Case study: a two-helix minibinder against a DUF1499 domain-containing protein

The target is a DUF1499 domain-containing protein from Lewinella sp. 4G2.

Target sequence: MTKTLKACPNKPNCVSTQATEKQHQADPIPYTGSKEEAKTRLLSILDDTKRTTRRTVETDYIHYTFKTWPIPFTDDVEFLFDDANKVIHFRSASRVGHSDLGANRKRMNKIVSAFSAK

Starting minibinder, the first parent: QTVEEQFVELRENRLDTYELYSDAQKAHAGNEEEMAHDLETFQAFMKIFEETYQELEKKRKLVKLFGLN

Backbone model:
């Protein structure tokens, strides 16, 4: 009921709504209505995205991996619902390397934009 | 996925990577260490794009040789 997302490593290839360091920080995703409706909407967006794999879906937690091509990265994208505050926390991080040129942040910005569209 | 679809995806991903590098230059302006890391990363990525392009060209040629009669 109160999972937390892993901390970001000291590398510029991680973004997290629970991070305190500016380089990693992002705003959580607000939602209205039920958690179940928000979760279904988010899963639909993730399932429609190319080169993704659903890893775990739990009551308050979602984990997908994203693979890039032709550059062969695997990125872990995790979401944690905080229904009391009606927000979705997330963490997006590359498994290897140092710089992602901002790819993880750009990915999350696209997901947030799609989630917010009606 | 066809070879032609792979060429389209490769081109799109290359453009996306160029945009990422442009945004990284703005975000890290004045930080010479991070700018150097970003340039090194971008150059490594561009090399992978070129290598992949050459592999797809070979694949396209082989498909033509085997599938066009």
């Amino acid at each position: 009921m109160t999972k937390t997302l892993k901390a970001c490593p000291n590398k510029p290839n991680c973004v997290s709504t629970q991070a305190t360091e500016k380089q990693h920080q992002a705003d959580p995703i607000p939602y209205t209505g039920s958690k179940e409706e928000a979760k279904t909407r988010l899963l639909s967006i993730l399932d429609d995205t190319k080169r993704t794999t659903r890893r775990t879906v739990e009551t308050d937690y979602i984990h997908y991996t994203f693979k890039t091509w032709p550059i062969p990265f695997t990125d872990d994208v995790e979401f944690l619902f905080d229904d009391a505050n009606k927000v979705i926390h997330f963490r997006s991080a590359s498994r290897v390397g140092h710089s992602d040129l901002g790819a993880n942040r750009k990915r999350m910005n696209k997901i947030v934009s799609a989630f917010s569209a009606k | 996925q066809t070879v032609e679809e792979q060429f389209v995806e490769l081109r799109e991903n290359r453009l996306d990577t160029y945009e990422l590098y442009s945004d990284a230059q703005k975000a890290h302006a004045g930080n010479e260490e991070e700018m150097a890391h970003d340039l090194e990363t971008f150059q490594a990525f561009m090399k992978i794009f070129e290598e992949t392009y050459q592999e797809l060209e070979k694949k396209r040629k082989l498909v033509k040789l085997f599938g066009l009669n």

Every structure and every verdict on binding below was computed, and none has been tested at the bench.

The first round took the replacement Leu20Phe. Leu20 sat on the binder's first helix and made apolar contact with the target's Leu101, Ala103 and Lys106. The Leu20Phe variant showed far poorer predicted binding, so the parent was kept. Phe20 still touched Leu101 and now Gly102, but it lost Ala103 and Lys106. Around it, the binder's Glu19 gave up its salt bridge with the target's Lys106, Tyr21 left Leu101, and Asp38 lost its hydrogen bond to Ser99, while Asp16 gained a salt bridge with Lys106. The likely reason is size: the bulkier aromatic ring probably did not fit where leucine had, and its neighbours shifted.

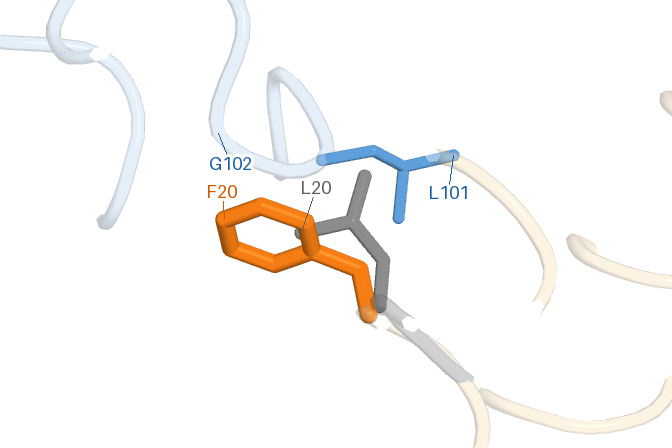
Leu20Phe beside the target's Leu101 and Gly102, with the old side chain in gray, the new one in orange, the target's residues in blue, and the old binder laid onto the new pose. Only one of the repeated predictions is pictured each time, with dashes for its possible hydrogen bonds; a bond that most other predictions lack is treated as absent in the text.

The next round tried Lys59Arg, on the second helix. Lys59 had no steady contact with the target. The variant's predicted binding paralleled the parent's, and the parent stayed as it was. Arg59 made no steady contact either. One positively charged side chain had replaced another away from the interface, which probably explains why so little changed.

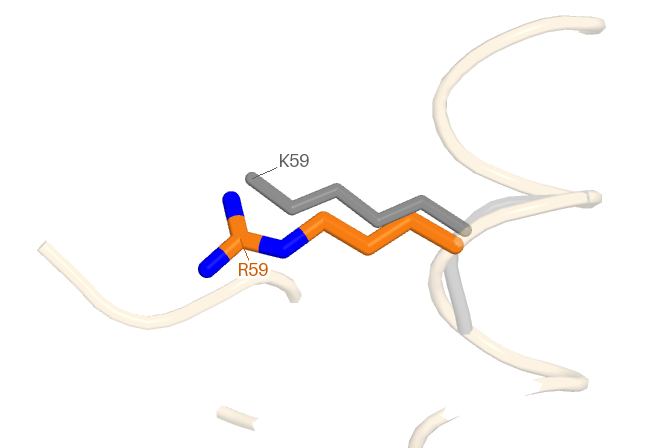
Lys59Arg, with no target residue close enough to be drawn.

Asp38Pro came next, also on the second helix. Asp38 formed a hydrogen bond to the target's Ser99 and lay against Leu101. Predicted binding dropped with this replacement, and the parent was retained. Pro38 only grazed Ser99 and Leu101. Tyr21 lost Leu101, although Asp16 gained a salt bridge with Lys106 and Leu20 reached Gly102. Proline cannot supply the backbone hydrogen bond that a helix normally uses, so a disturbed helix is a plausible cause.

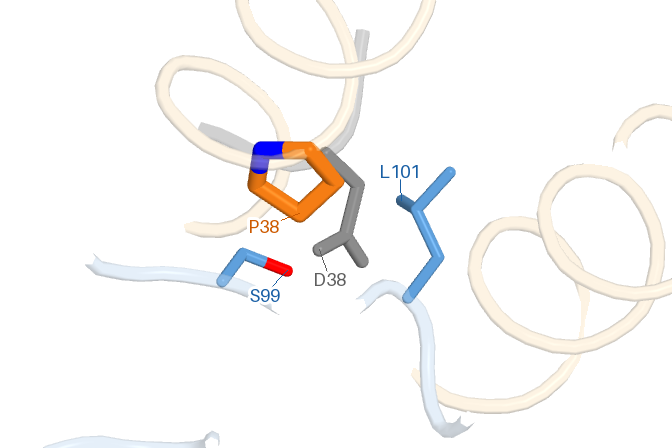
Asp38Pro beside the target's Ser99 and Leu101.

The following round returned to position 20 with Leu20Asp, exchanging the apolar side chain that touched Leu101, Ala103 and Lys106 for a short, negatively charged one. The predicted effect on binding was neutral, and the parent was not replaced. Asp20 kept contact with Leu101 and formed a salt bridge with the target's Lys106. Glu19 lost its own bridge to that lysine, Tyr21 lost Leu101, and the binder's Glu34 gained a hydrogen bond to His98. The new charge pairing may have made up for the lost apolar contact.

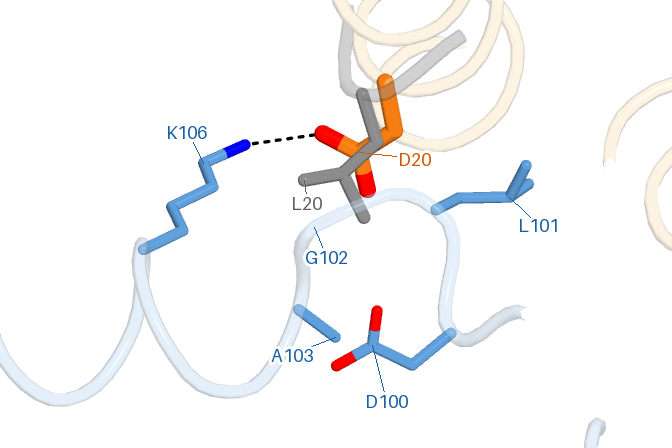
Leu20Asp beside the target's Asp100, Leu101, Gly102, Ala103 and Lys106.

Glu19Ile was the next replacement. Glu19, on the first helix, held a salt bridge with the target's Lys106. Binding was evaluated by prediction for Glu19Ile, which neither helped nor hurt it, so the parent stood. Ile19 had only a marginal contact with Lys106, and Phe42 on the second helix lost Leu101. Isoleucine carries no charge to pair with lysine, so the salt bridge was probably worth little to this parent.

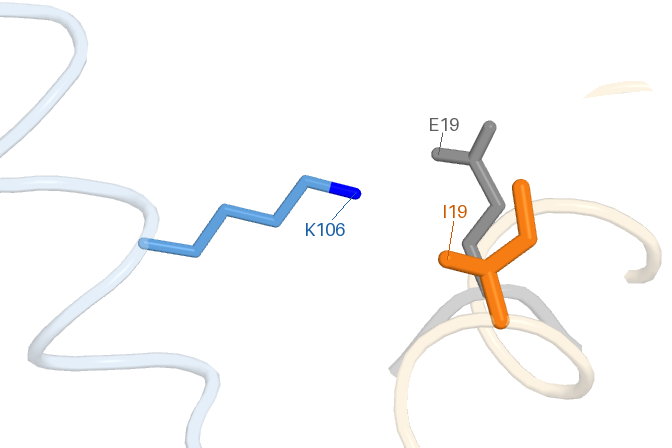
Glu19Ile beside the target's Lys106.

Glu19Pro then put proline at the same position, again in place of the glutamate that paired with Lys106. The Glu19Pro variant showed far poorer predicted binding, and the parent was kept. The modelling gave no placement of this variant on the target that could be trusted, so its contacts cannot be read. Since isoleucine had also removed the charge without a clear cost, the likelier culprit is proline's disruption of the first helix.

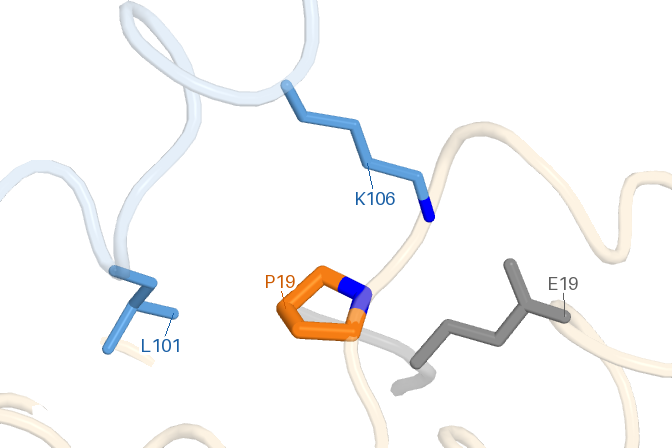
Glu19Pro, laid onto the earlier design's pose, beside the target's Leu101 and Lys106.

Asp38Ser revisited the second-helix aspartate that hydrogen-bonded to Ser99 and touched Leu101. The variant's predicted binding was on a par with the parent's, and the parent did not change. Ser38 kept only a slight touch on Leu101 and lost the hydrogen bond to Ser99; Glu9 also lost its salt bridge with the target's Lys50. Serine is small and polar, and it was apparently tolerated even without the aspartate's contacts. That suggests those contacts were not essential here.

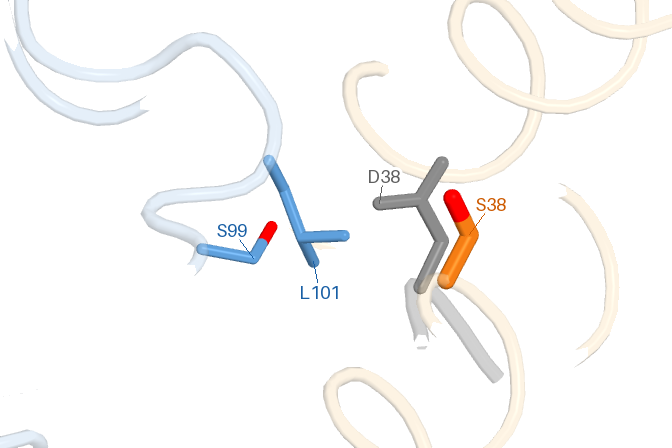
Asp38Ser beside the target's Ser99 and Leu101.

Ala27Val changed a residue toward the end of the first helix that had no steady contact with the target. Predicted binding rose, and Ala27Val was carried forward into a new parent. Val27 did not touch the target either. The one recorded gain was elsewhere, a hydrogen bond from the binder's Glu34 to the target's His98. Valine is larger and more apolar than alanine, but the contacts do not show how that would have produced the improvement.

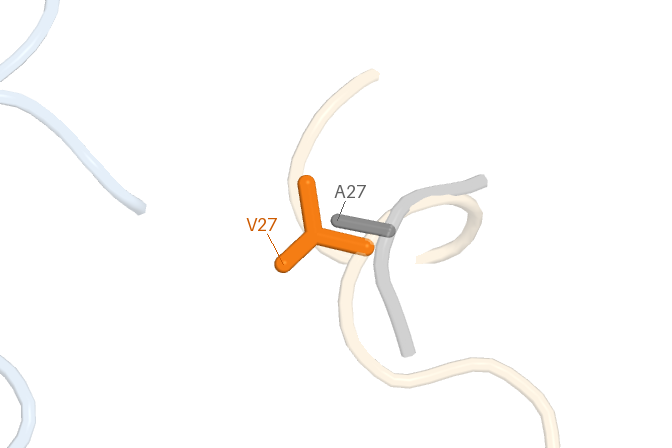
Ala27Val, with no target residue close enough to be drawn.

With Val27 in place, the next round tried Tyr18Ile on the first helix. Tyr18 had no steady contact with the target. The predicted effect on binding was neutral, and the parent remained. Ile18 made no steady contact, and no other contact was recorded as changing. A position facing away from the target could plausibly accept the loss of an aromatic ring and its hydroxyl.

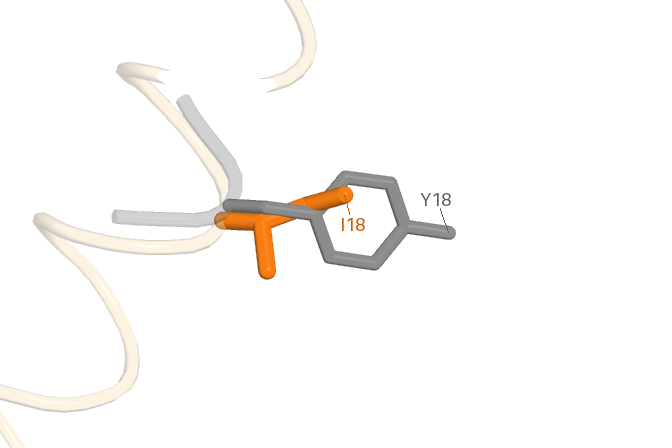
Tyr18Ile, with no target residue close enough to be drawn.

Ala24Leu altered a small first-helix residue that rested against the target's Leu101. Binding was evaluated by prediction for this replacement, which hurt it, so the parent was kept. Leu24 still met Leu101, and Leu20 gained Gly102. Against that, Tyr21 lost Leu101, His37 lost its contact with His98, and Glu34 lost its hydrogen bond to the same histidine. The larger side chain probably crowded a place that suited alanine, at the expense of contacts nearby.

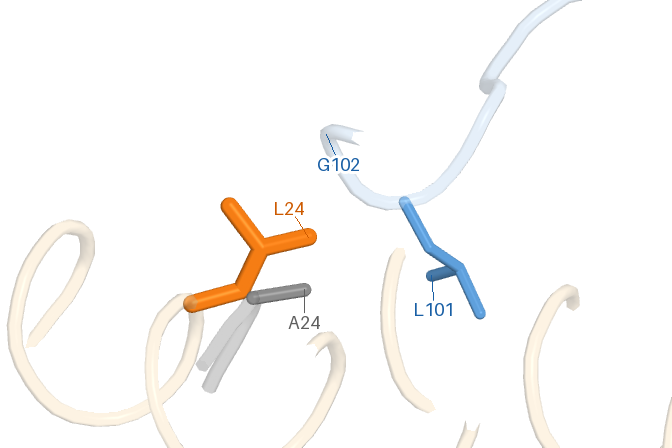
Ala24Leu beside the target's Leu101 and Gly102.

Asp38Tyr brought a large aromatic residue to the position that hydrogen-bonded to Ser99 and touched Leu101. The Asp38Tyr variant showed far poorer predicted binding, and the parent held its place. Tyr38 lay against both Ser99 and Leu101, but the hydrogen bond was gone. Tyr21 and Ala24 lost Leu101, and Glu34 lost His98, while Asp16 gained a salt bridge with Lys106. Because small serine had been tolerated here, tyrosine's bulk is the more likely problem than the missing aspartate.

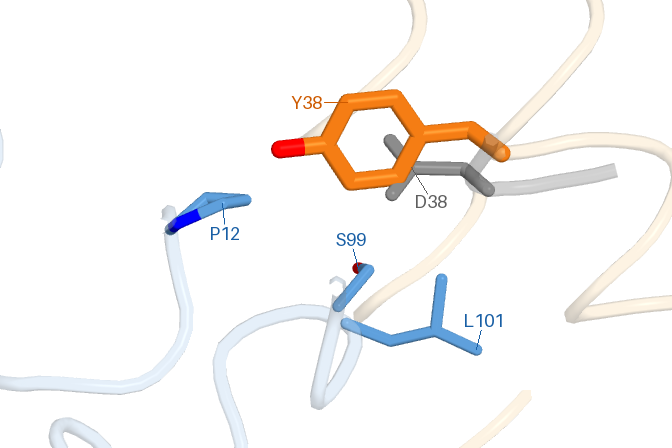
Asp38Tyr beside the target's Pro12, Ser99 and Leu101.

Phe45Lys replaced an aromatic residue on the second helix that touched the target's Ile71, Phe73 and Leu101. The variant's predicted binding outperformed the parent's, and Phe45Lys joined Ala27Val in a new parent. Lys45 kept only the contact with Ile71. Elsewhere, Gln1 gained a hydrogen bond to Arg51, Gln6 met Trp69, and Asn13 touched Thr68. Lysine's long chain can still offer apolar contact to isoleucine while its charged end stays in water, but the lost contacts leave the gain only partly explained.

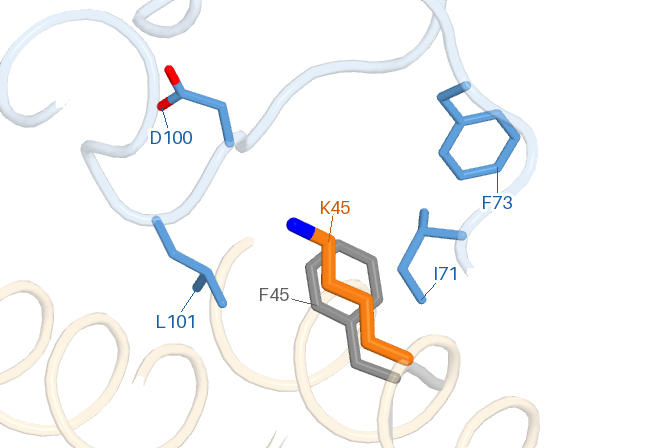
Phe45Lys beside the target's Ile71, Phe73, Asp100 and Leu101.

Thr41Glu was tried on this parent. Thr41, on the second helix, used its side chain to hydrogen-bond to the backbone of the target's Ser99, and it also touched Ser99 and Leu101. Predicted binding dropped, and the parent was unchanged. Glu41 kept both touches but not the hydrogen bond. Asn13 lost Thr68, Tyr21 lost Leu101, and Ile48 lost Pro70. A longer, charged side chain was probably a poor substitute for threonine's compact polar one.

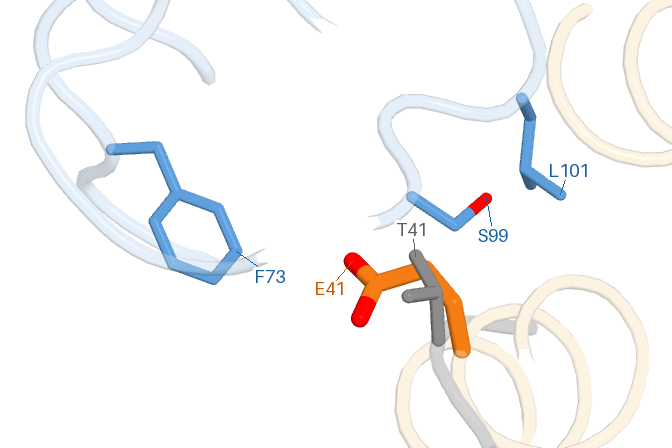
Thr41Glu beside the target's Phe73, Ser99 and Leu101.

Ile48Ser exchanged an apolar second-helix residue, in contact with the target's Pro70 and Ile71, for a small polar one. The predicted effect on binding was neutral, and the parent stayed. Ser48 touched Ile71 but no longer Pro70. Gln1 lost its hydrogen bond to Arg51, Asn13 lost Thr68, and Tyr21 lost Leu101. The contacts do not explain why these losses carried no clear penalty.

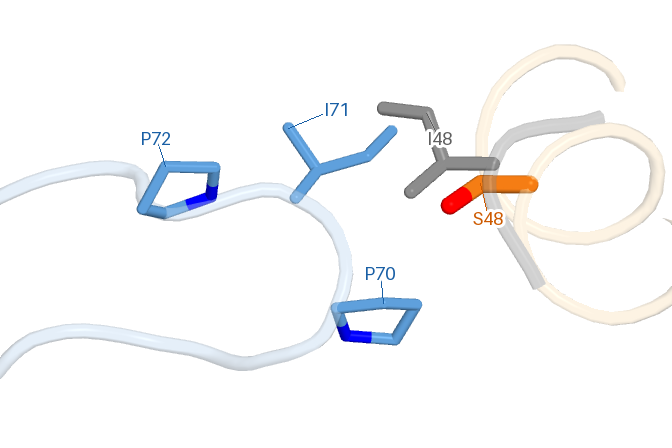
Ile48Ser beside the target's Pro70, Ile71 and Pro72.

Glu34Val changed the residue, near the start of the second helix, that hydrogen-bonded to the target's His98. Binding was evaluated by prediction for Glu34Val, which hurt it badly, so the parent was retained. Val34 made no steady contact with the target. Gln1 lost Arg51, Asn13 lost Thr68, and Ala24 lost Leu101. Valine's apolar side chain cannot form the hydrogen bond to the histidine, which is the likeliest single reason.

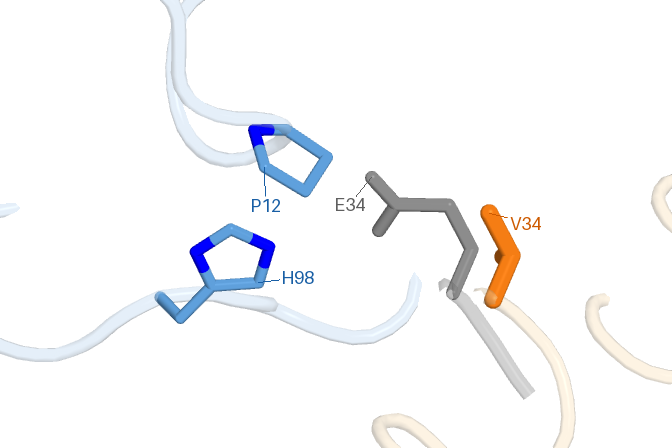
Glu34Val beside the target's Pro12 and His98.

Glu34Gln tested the same position, and the same hydrogen bond to His98, with a side chain of similar size that is polar but uncharged. The Glu34Gln variant showed poorer predicted binding, and the parent was kept. Gln34 rested against Pro12 instead of bonding to His98. Polarity alone was evidently not enough; glutamate's negative charge probably suits a histidine better.

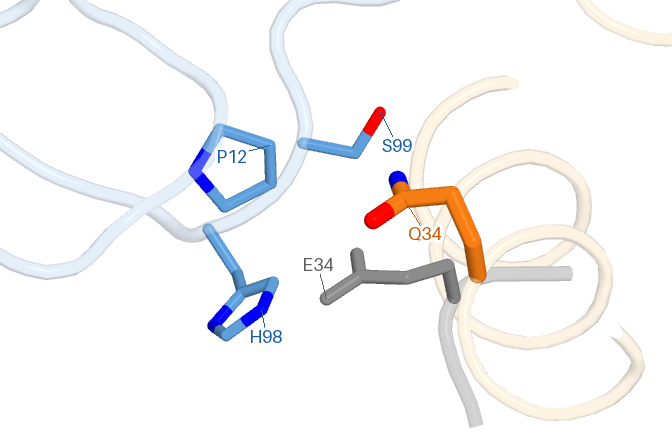
Glu34Gln beside the target's Pro12, His98 and Ser99.

Gln6Glu made the opposite kind of exchange on the first helix, adding a charge to a residue that lay against the target's Trp69. The variant's predicted binding matched the parent's, and no change was adopted. Glu6 kept its contact with Trp69, while Gln1 lost its hydrogen bond to Arg51. The two side chains are nearly the same size, which may be why the tryptophan contact survived.

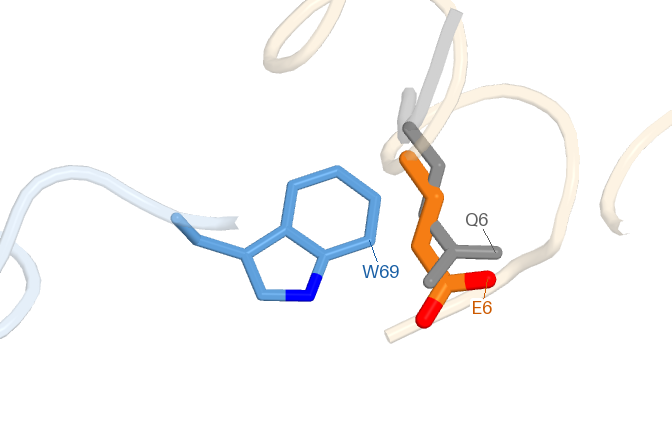
Gln6Glu beside the target's Trp69.

Asn13Gln lengthened a first-helix side chain that hydrogen-bonded to the backbone of the target's Trp69 and touched Thr68. Predicted binding dropped, and the parent stood. Gln13 lay against Trp69 without the hydrogen bond and lost Thr68. Glu9 gained a salt bridge with Lys50, but Gln1 lost Arg51, Leu10 lost Pro70, and Lys45 lost Ile71. The same amide group on a longer chain was probably no longer well placed.

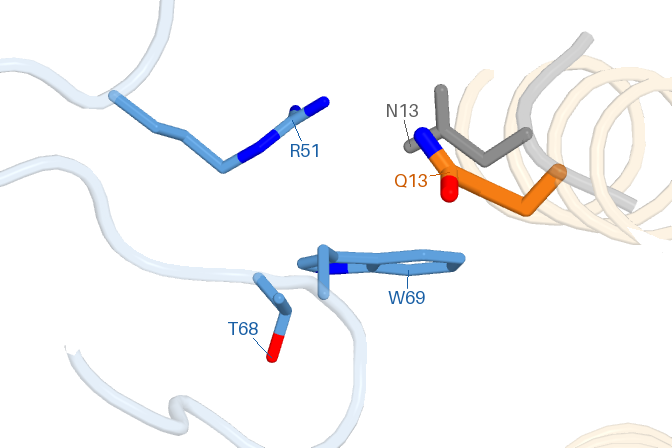
Asn13Gln beside the target's Arg51, Thr68 and Trp69.

Glu9Tyr replaced a first-helix glutamate that formed a salt bridge with the target's Arg51 and also lay against Trp69. The predicted effect on binding was negative, and the parent was kept. Tyr9 held on to Trp69 but could not pair with Arg51. Asn13 and Asp16 turned to Arg51, and Asp23 bridged to Lys106, while Gln1 lost Arg51 and both Asp16 and Leu20 lost Lys106. Losing a negative charge beside a basic residue is the probable reason.

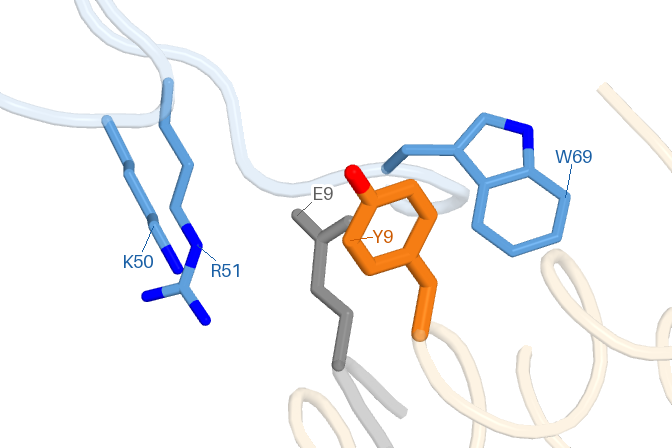
Glu9Tyr beside the target's Lys50, Arg51 and Trp69.

The best design overall was therefore the starting minibinder with Ala27Val + Phe45Lys, predicted to bind far better than the start.

Final sequence: QTVEEQFVELRENRLDTYELYSDAQKVHAGNEEEMAHDLETFQAKMKIFEETYQELEKKRKLVKLFGLN

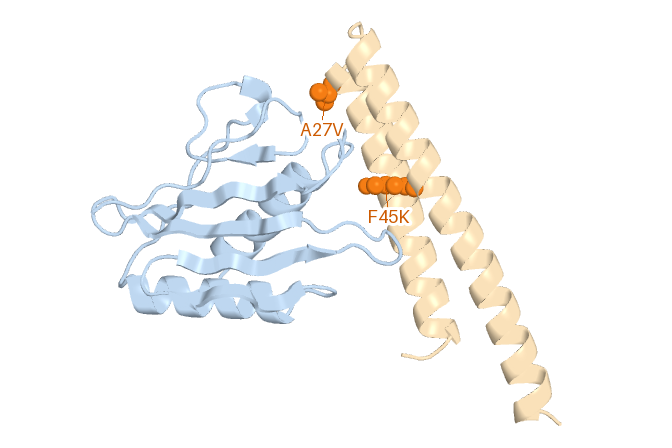
The whole final complex, with the target in pale blue, the binder in pale orange, and the side chains that differ from the start as orange spheres.

The predictions favor a binder whose two helices meet three features of this target: the loop around Trp69, Pro70 and Ile71, the loop from His98 to Gly102, and the basic residues Arg51 and Lys106.

On the first helix, position 9 is best kept as glutamate, which can pair with Arg51 while touching Trp69. Position 13 favors asparagine over the longer glutamine. Position 20 accepted leucine or aspartate but not phenylalanine, and position 24 favors alanine over leucine. The salt bridge from position 19 to Lys106 looks dispensable, since isoleucine did about as well, but proline there should be avoided.

On the second helix, position 34 favors glutamate facing His98, as both valine and glutamine fared worse. Position 38 accepted aspartate or serine, but not tyrosine or proline. Position 41 favors threonine over glutamate, and position 45 favors lysine over phenylalanine, for reasons the contacts only partly show. Position 48 tolerated serine as well as isoleucine.

Position 27 gained from valine without touching the target, so residues outside the interface also deserve attention. In general, the predictions advise against adding bulk near Leu101, breaking either helix with proline, or giving up the negative charges that face Arg51 and His98. A count of contacts is a poor guide by itself: several were lost at no predicted cost, and Phe45Lys did better while touching less of the target at its own position.